Nanobody designs against an Endozoicomonas DnaJ domain-containing protein

The target, a DnaJ domain-containing protein from an unclassified Endozoicomonas, possibly one domain of it: MTHIAQLLERYNRLLIDPNLSDFKIQGIPGRDEFRKKYKKLVLRIHPDKAGKDKEELFKTIFPICEELMEKL

The starting nanobody, numbered sequentially rather than by an antibody scheme: QVQLQESGGGLVQAGGSLRLSCAASGNISRPVLIGWYRQAPGKERELVAGILRSGVTIYADSVKGRFTISRDNAKNTVYLQMNSLKPEDTAVYYCAVLFLIGGRPPSLIKYWGQGTQVTVSS

The predicted pose of the binder on its target:
Amino acid sequence: MTHIAQLLERYNRLLIDPNLSDFKIQGIPGRDEFRKKYKKLVLRIHPDKAGKDKEELFKTIFPICEELMEKL
Amino acid sequence: QVQLQESGGGLVQAGGSLRLSCAASGNISRPVLIGWYRQAPGKERELVAGILRSGVTIYADSVKGRFTISRDNAKNTVYLQMNSLKPEDTAVYYCAVLFLIGGRPPSLIKYWGQGTQVTVSS
């Protein structure tokens, strides 16, 4: 199993909120395709002063996204 | 510990420009996000622009094309160039640096500046 495929599987598994299903990725994206999704995802889930659910997702998915940015 | 000090705010007419600066003390060499938030009266604080650890820049849709974030690592400073300002951009602007530190789940550490007022008159 390729490392990138494993990262994407973990990425997709964390997107359990139905409102975020459009951010799931099938197959191996190009770097630019992933970057565009990543930018939009961060805008949706970045921590706010009071948001707890979004902060938990951000903390767990961010390292995976950054590694995908490095590897793709 | 990290301390952040914003400068460059002020009163400007619509269509004008301002450049915000955020001087950091302490080590900010691998943040999750470094950037700018803003808060208008009666509204929630929102992310305006940020630089992620990978170097990816992000912008709120309302400012895309008008604002540019940049960073000077030698001066330990982050900038927000704001062009084509609109009255809707009126807010207190905060510099922020976010870090993740280890654990399961990791902990998110947030440092905030005191804020600088930007007022855009029509």

The site was a mostly helical surface where the target's Tyr38, Val42, Phe58 and Phe62 offered hydrophobic packing, bordered by His46, Pro47, Asp48, Glu55, Lys59 and Glu66. The nanobody's CDR2 lay along the target's Tyr38, Val42 and Glu66, and its CDR3 reached from the target's Pro47 to Pro63. Every structure here was modeled and every verdict on binding is a prediction from those models, with nothing measured. Mutations always refer to the nanobody, and each design was made from and compared with the working design, the best one to that point.

The first design combined Val32Ile, Leu52Lys, Val56Ile and Leu98Val, and computed binding went down sharply. The nanobody adopted a different pose. In CDR2, Leu52 had packed against the target's Tyr38 and Val42, whereas Lys52 hydrogen-bonded to the target's His46 backbone. Ile32 and Ile56 also changed partners, and Val98 had no lasting contact. A charge in a hydrophobic patch may have driven the shift.

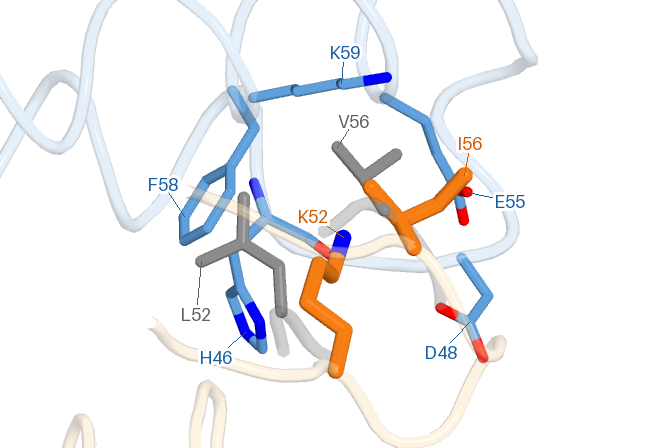
Leu52Lys and Val56Ile near the target's His46, Glu55, Phe58 and Lys59, with the old binder laid onto the new pose, old side chains gray, new ones orange and target residues blue. Throughout, dashed lines are the polar contacts of just the one model drawn; only those that persist from model to model count as bonds in the text.

With Leu98Glu and Lys110Arg, both in CDR3, predicted binding was essentially unchanged. Glu98 traded packing on the target's Pro47 for a hydrogen bond to its His46, which framework residues Tyr37 and Leu47 let go. Arg110 formed a salt bridge with the target's Asp48 in place of the lysine's bridge to its Glu55. These exchanges apparently canceled, and the starting sequence remained the working design.

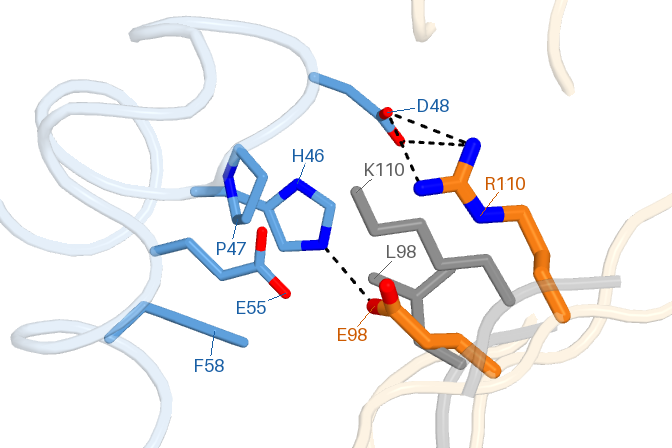
Lys110Arg and Leu98Glu beside the target's His46, Pro47, Asp48 and Glu55.

Leu52Met, Thr57Ser and Leu98Ile together were predicted to diminish binding. Met52 reached the target's Phe58 and Phe62 but left its Tyr38, and nearby Val56 lost the target's Met69. Contacts at 57 and 98 stayed the same, suggesting that the longer, flexible methionine had disturbed the seating of CDR2.

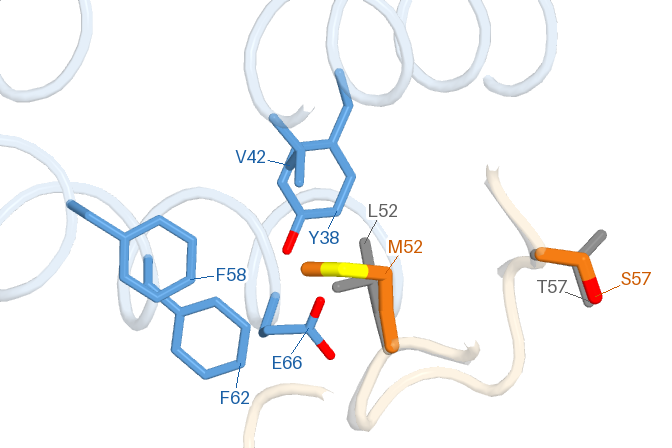
Leu52Met and Thr57Ser with the target's Tyr38, Val42, Phe58 and Phe62.

Ser54Asp with Leu98Phe left computed binding about where it was. Ser54 had hydrogen-bonded to the target's Glu66 and packed on its Met69; Asp54, a poor partner for another acid, bonded to the target's Tyr38 instead. New salt bridges, from the nanobody's Arg53 and Arg45 to the target's Glu66 and Asp48 respectively, may have compensated. Phe98 kept the packing on the target's Pro47. Neither mutation was retained.

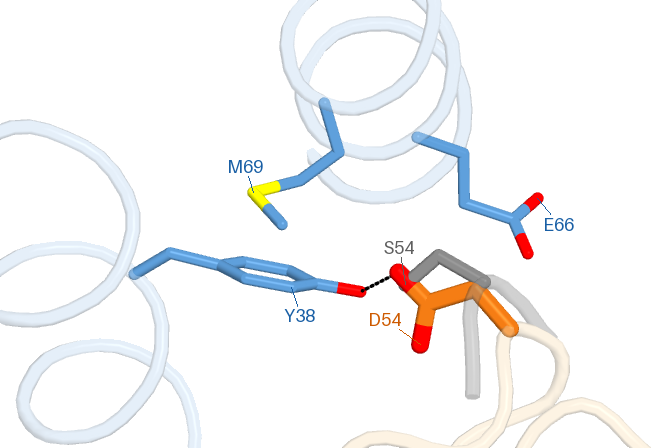
Ser54Asp among the target's Tyr38, Glu66 and Met69.

A design carrying Arg53Phe, Leu98Arg, Pro105Gly and Lys110Arg was inferior by the score. Both new arginines formed salt bridges to the target's Asp48, but its Pro47 lost the packing from position 98. Phe53 rested on the target's Glu66 rather than its Phe62, and Gly105 gave up the proline's faint contacts. The added charge pairing seemed insufficient to repay the lost packing.

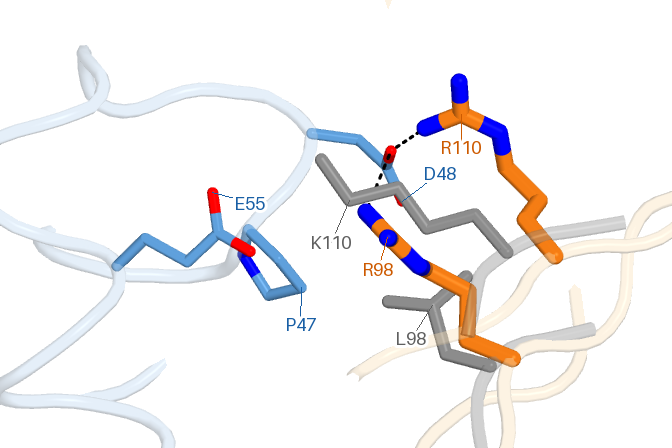
Lys110Arg and Leu98Arg near the target's Pro47, Asp48 and Glu55.

Predicted binding was reduced by Arg53Tyr, Thr57Tyr and Leu108Trp. In CDR3, Trp108 kept the leucine's contacts, added the target's Phe58 and hydrogen-bonded to its Glu55. However, Tyr53 only grazed the target's Phe62, where arginine had packed, and Leu100 lost the target's Pro63. Tyr57 stayed peripheral. The losses may have outweighed anything the larger ring offered.

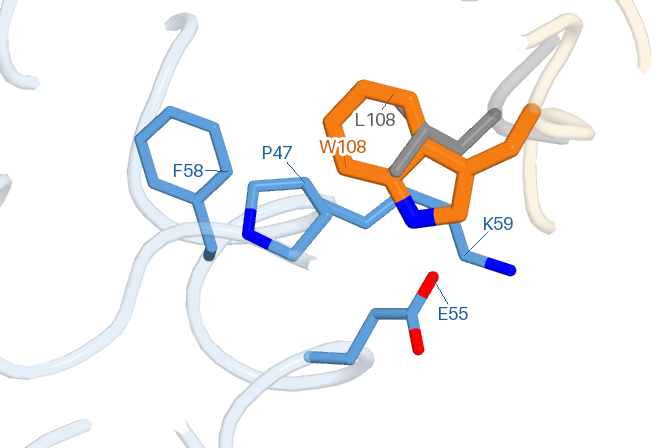
Leu108Trp against the target's Pro47, Glu55, Phe58 and Lys59.

Arg53Met and Lys110Asp were computed to be strongly unfavorable. The nanobody could not be placed reliably, so no new contacts could be read. Lys110 had engaged the target's Glu55 and Asp48 backbone, and an aspartate between those acids would plausibly be repelled. Removing Arg53 from the target's Phe62 may have contributed too.

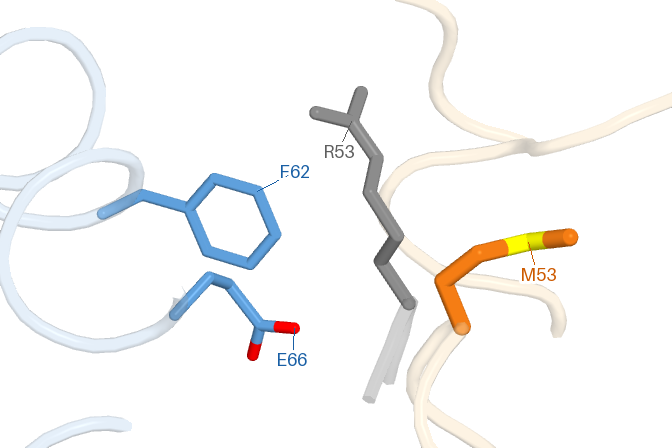
Arg53Met near the target's Phe62 and Glu66, with the variant laid onto the earlier design's pose.

Computed binding went down with Leu100Ile, Leu108Ala and Lys110Arg. Alanine was too short to maintain the leucine's packing on the target's Pro47, Glu55 and Lys59, and Ile100 gained the target's Phe58 but lost its Phe62 and Pro63. Arg110 bridged the target's Asp48 and Glu55, yet thinner hydrophobic packing by CDR3 probably mattered more.

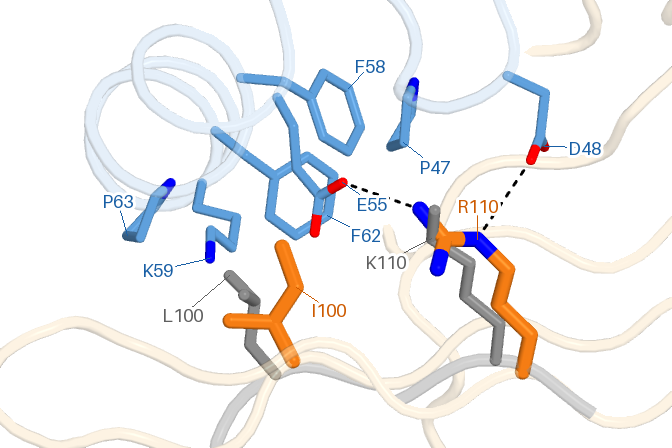
Leu100Ile and Lys110Arg with the target's Asp48, Glu55, Phe58, Lys59, Phe62 and Pro63.

Ser29Phe and Leu98Phe were predicted to boost binding, and this became the working design. Position 29, in CDR1, had no persistent target contact before or after, and Phe98 packed on the target's Pro47 as leucine had. An aromatic ring can stack well on proline, but the contacts did not explain the gain or show which mutation supplied it.

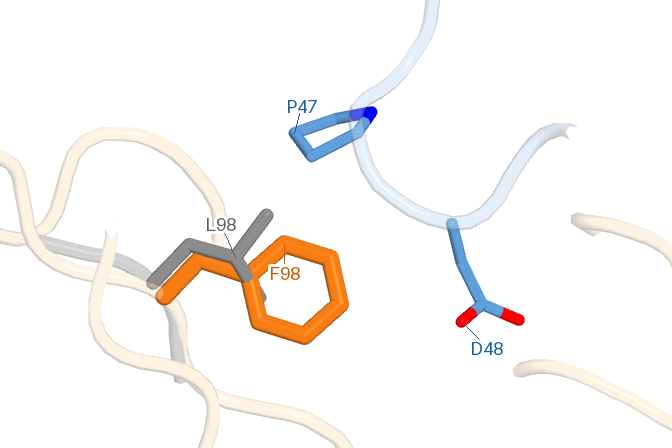
Leu98Phe beside the target's Pro47 and Asp48.

Ser54Asn with Ile58Tyr reduced predicted binding severely. Asn54 lost the serine's hydrogen bonds to the target's Glu66, although Arg53 gained a salt bridge there. Tyr58 left the target's Lys39 and extended to its Leu43 and His46, hydrogen-bonding to the histidine. The larger side chains may have fitted poorly where CDR2 lay close to the helices.

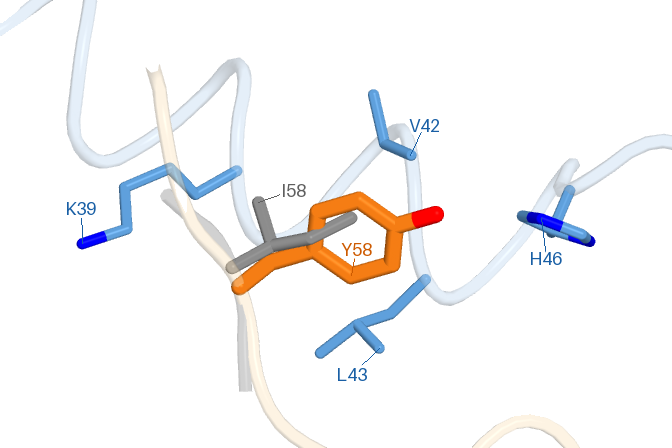
Ile58Tyr along the target's Lys39, Val42, Leu43 and His46.

The combination of Leu52Val, Pro105Ser and Leu108Tyr was superior by the score and was carried forward. Val52 preserved the packing on the target's Tyr38 and Val42, while Ser105 stayed clear of the interface. Tyr108 added packing on the target's Phe58 and hydrogen bonds to the backbone of its Glu55 and Lys59. These were a plausible source of the gain, though tryptophan had made similar additions in an inferior design.

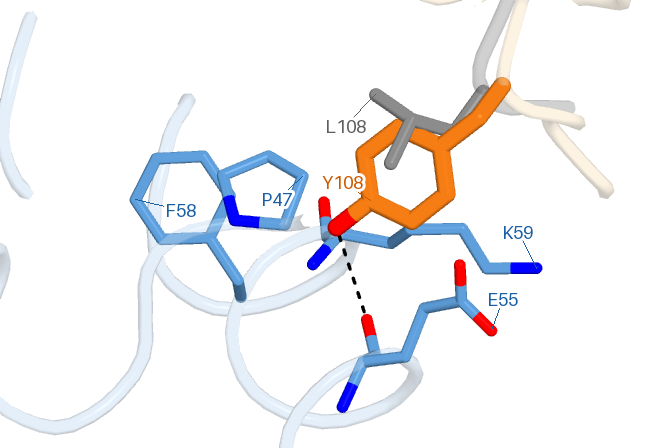
Leu108Tyr against the target's Pro47, Glu55, Phe58 and Lys59.

Val52Leu, Phe98Glu, Phe99Tyr and Tyr108Leu improved predicted binding, giving a new working design. The restored Leu108 lacked the tyrosine's hydrogen bonds but held on to the target's Phe58, and Leu52 kept the same partners as valine. Glu98 hydrogen-bonded to the target's His46 despite lying near its like-charged Asp48, to which Tyr37 switched its own bond. Tyr99 made no sustained contact. CDR2 also gained packing on the target's Glu66 and Met69, so the benefit may have been spread across the interface.

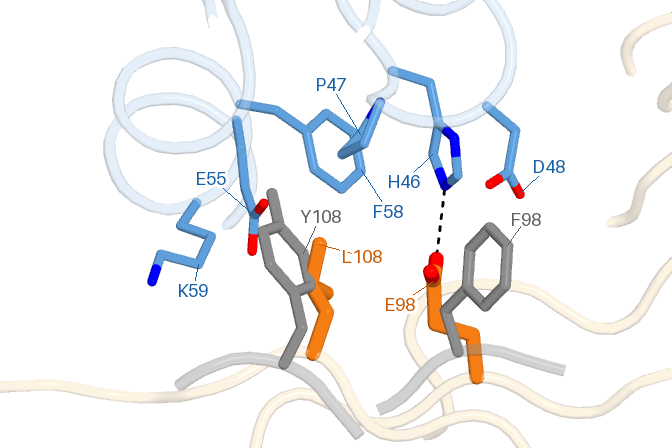
Tyr108Leu and Phe98Glu with the target's His46, Pro47, Asp48, Glu55, Phe58 and Lys59.

Arg53Ser and Ser54Lys sent computed binding steeply down. Ser53 hydrogen-bonded to the target's Glu66 but no longer reached its Phe62. Lys54 kept only the packing on the target's Met69, with no salt bridge to replace the serine's hydrogen bonds. Moving the positive charge one position along apparently could not reproduce the original fit.

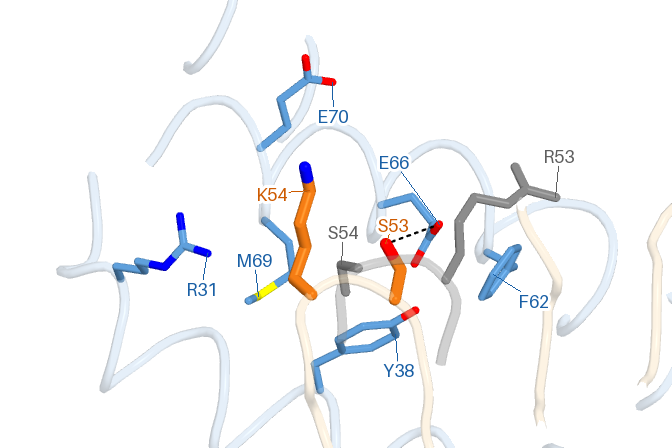
Ser54Lys and Arg53Ser near the target's Phe62, Glu66 and Met69.

Leu52Met, Thr57Tyr and Pro106Asp were computed to be highly unfavorable. Methionine again abandoned the target's Tyr38 for its Phe58 and Phe62, and Ile58 lost the target's Leu43. Tyr57 remained marginal. Asp106 kept its backbone hydrogen bond to the target's Lys59, though losing proline's rigidity may have loosened CDR3.

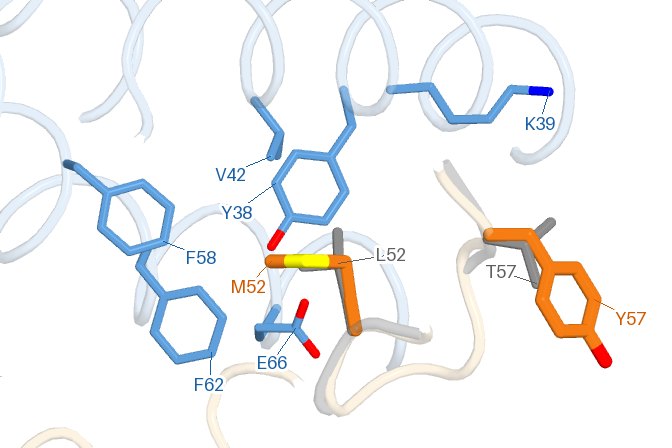
Leu52Met and Thr57Tyr with the target's Tyr38, Lys39, Val42, Phe58 and Phe62.

Predicted binding fell a long way with Val32Leu, Glu98Arg and Lys110Arg. The pose changed: Leu32 sat on the target's His46, whereas valine had packed on its Phe58 and Phe62, and both arginines moved to the target's Glu66. Both enlargements of Val32 thus coincided with a displaced nanobody, hinting at limited room there, although the charge reversal at 98 could also have been responsible.

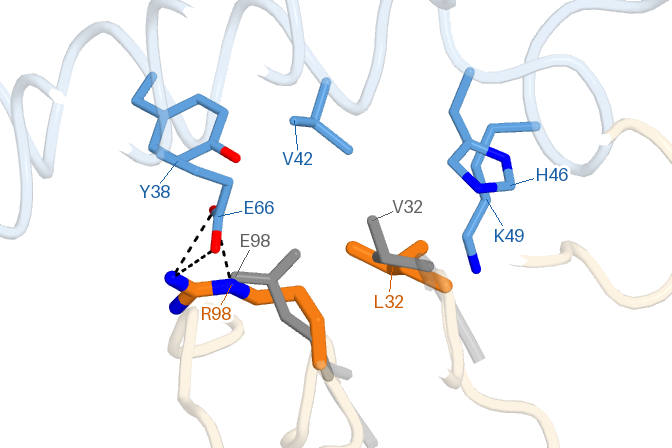
Glu98Arg and Val32Leu near the target's His46 and Glu66, with the old binder laid onto the new pose.

A design with Leu52Ile, Arg53Tyr, Glu98Tyr and Lys110Arg was far inferior by the score. Positions 52 and 53 kept their partners, but Ser54 and Val56 lost the target's Met69. Tyr98 exchanged the bond to the target's His46 for contact with its Pro47, and Arg110 paired with the target's Glu55 instead of its Asp48. These modest shifts did not readily explain so large a drop.

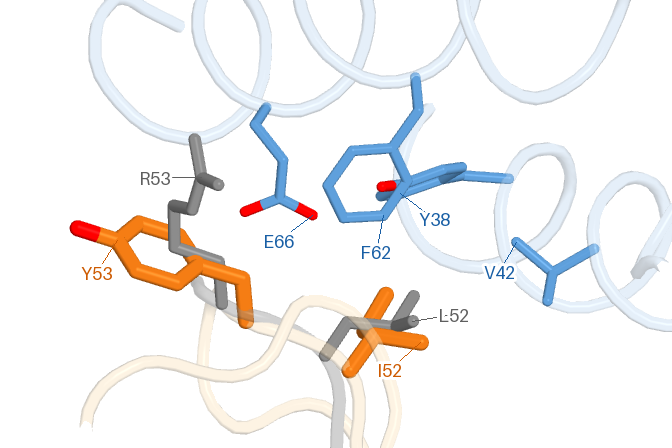
Leu52Ile and Arg53Tyr with the target's Tyr38, Val42, Phe62 and Glu66.

Ile58Thr and Pro106Phe were predicted to diminish binding greatly. The smaller, polar Thr58 merely brushed the target's Lys39 and Leu43, where isoleucine had packed. Phe106 kept the backbone hydrogen bond to the target's Lys59 and added packing there. Lost hydrophobic contact at 58, a less constrained CDR3, or both could account for the result.

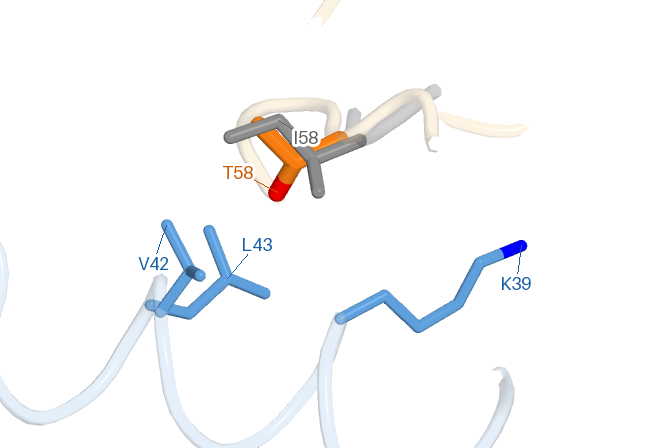
Ile58Thr beside the target's Lys39, Val42 and Leu43.

With Pro31Tyr and Glu98Gln, computed binding dropped heavily, and no dependable pose emerged. Pro31, in CDR1, had only skimmed the target's Phe62, but may have shaped the loop carrying Val32. Glutamine could in principle still hydrogen-bond to the target's His46, and without a pose the cause stayed open.

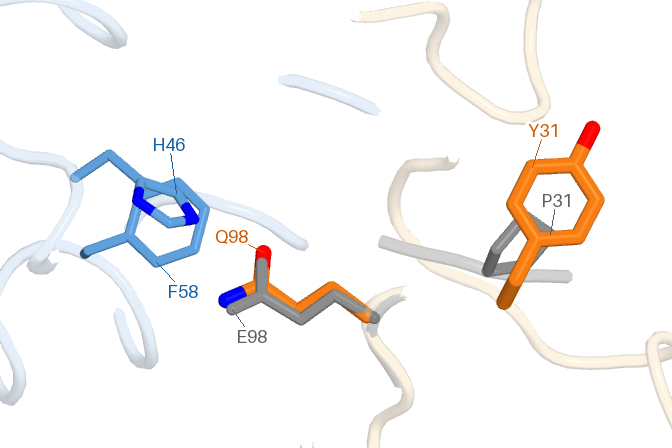
Glu98Gln and Pro31Tyr with the target's His46 and Phe58, the variant laid onto the earlier design's pose.

The best design overall carried Ser29Phe, Leu98Glu, Phe99Tyr and Pro105Ser relative to the start. It had a confidently modeled interface and far better predicted binding, although among these residues only Glu98 made steady contact with the target.

Its sequence: QVQLQESGGGLVQAGGSLRLSCAASGNIFRPVLIGWYRQAPGKERELVAGILRSGVTIYADSVKGRFTISRDNAKNTVYLQMNSLKPEDTAVYYCAVEYLIGGRSPSLIKYWGQGTQVTVSS

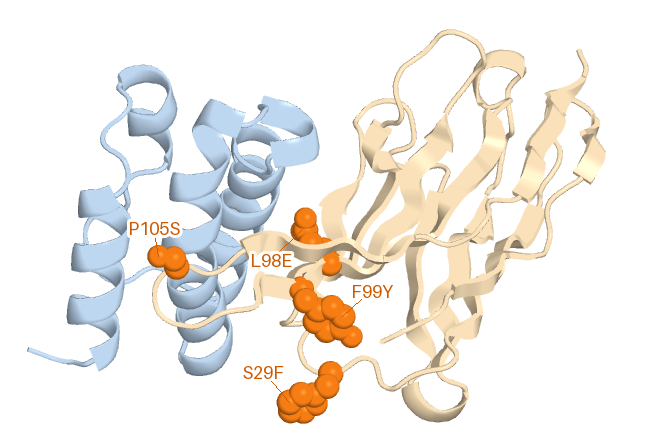
The whole final complex, with the target pale blue, the nanobody pale orange and side chains that differ from the start as orange spheres.

Because mutations always came in groups, each preference is an inference. The predictions favored compact hydrophobic side chains over the middle of the site: Val32 on the target's Phe58 and Phe62, leucine or valine at 52 on its Tyr38 and Val42, Val56 on its Lys39 and Met69, and Ile58 on its Lys39 and Leu43. In CDR3 they favored Leu100 and Pro106 against the target's Lys59, and leucine or tyrosine at 108 spanning its Pro47, Glu55 and Phe58.

At the edges, they favored Arg53 on the target's Phe62, a small hydrogen-bonding Ser54 at its Glu66, and a positive residue at 110 facing its Asp48 and Glu55. Position 98 accommodated phenylalanine on the target's Pro47 or glutamate at its His46. The predictions argued against enlarging Val32, lysine or methionine at 52, replacing Arg53 or Ile58, arginine at 98, alanine at 108 and an acid at 110. New salt bridges repeatedly failed to improve computed binding when hydrophobic packing was lost alongside them.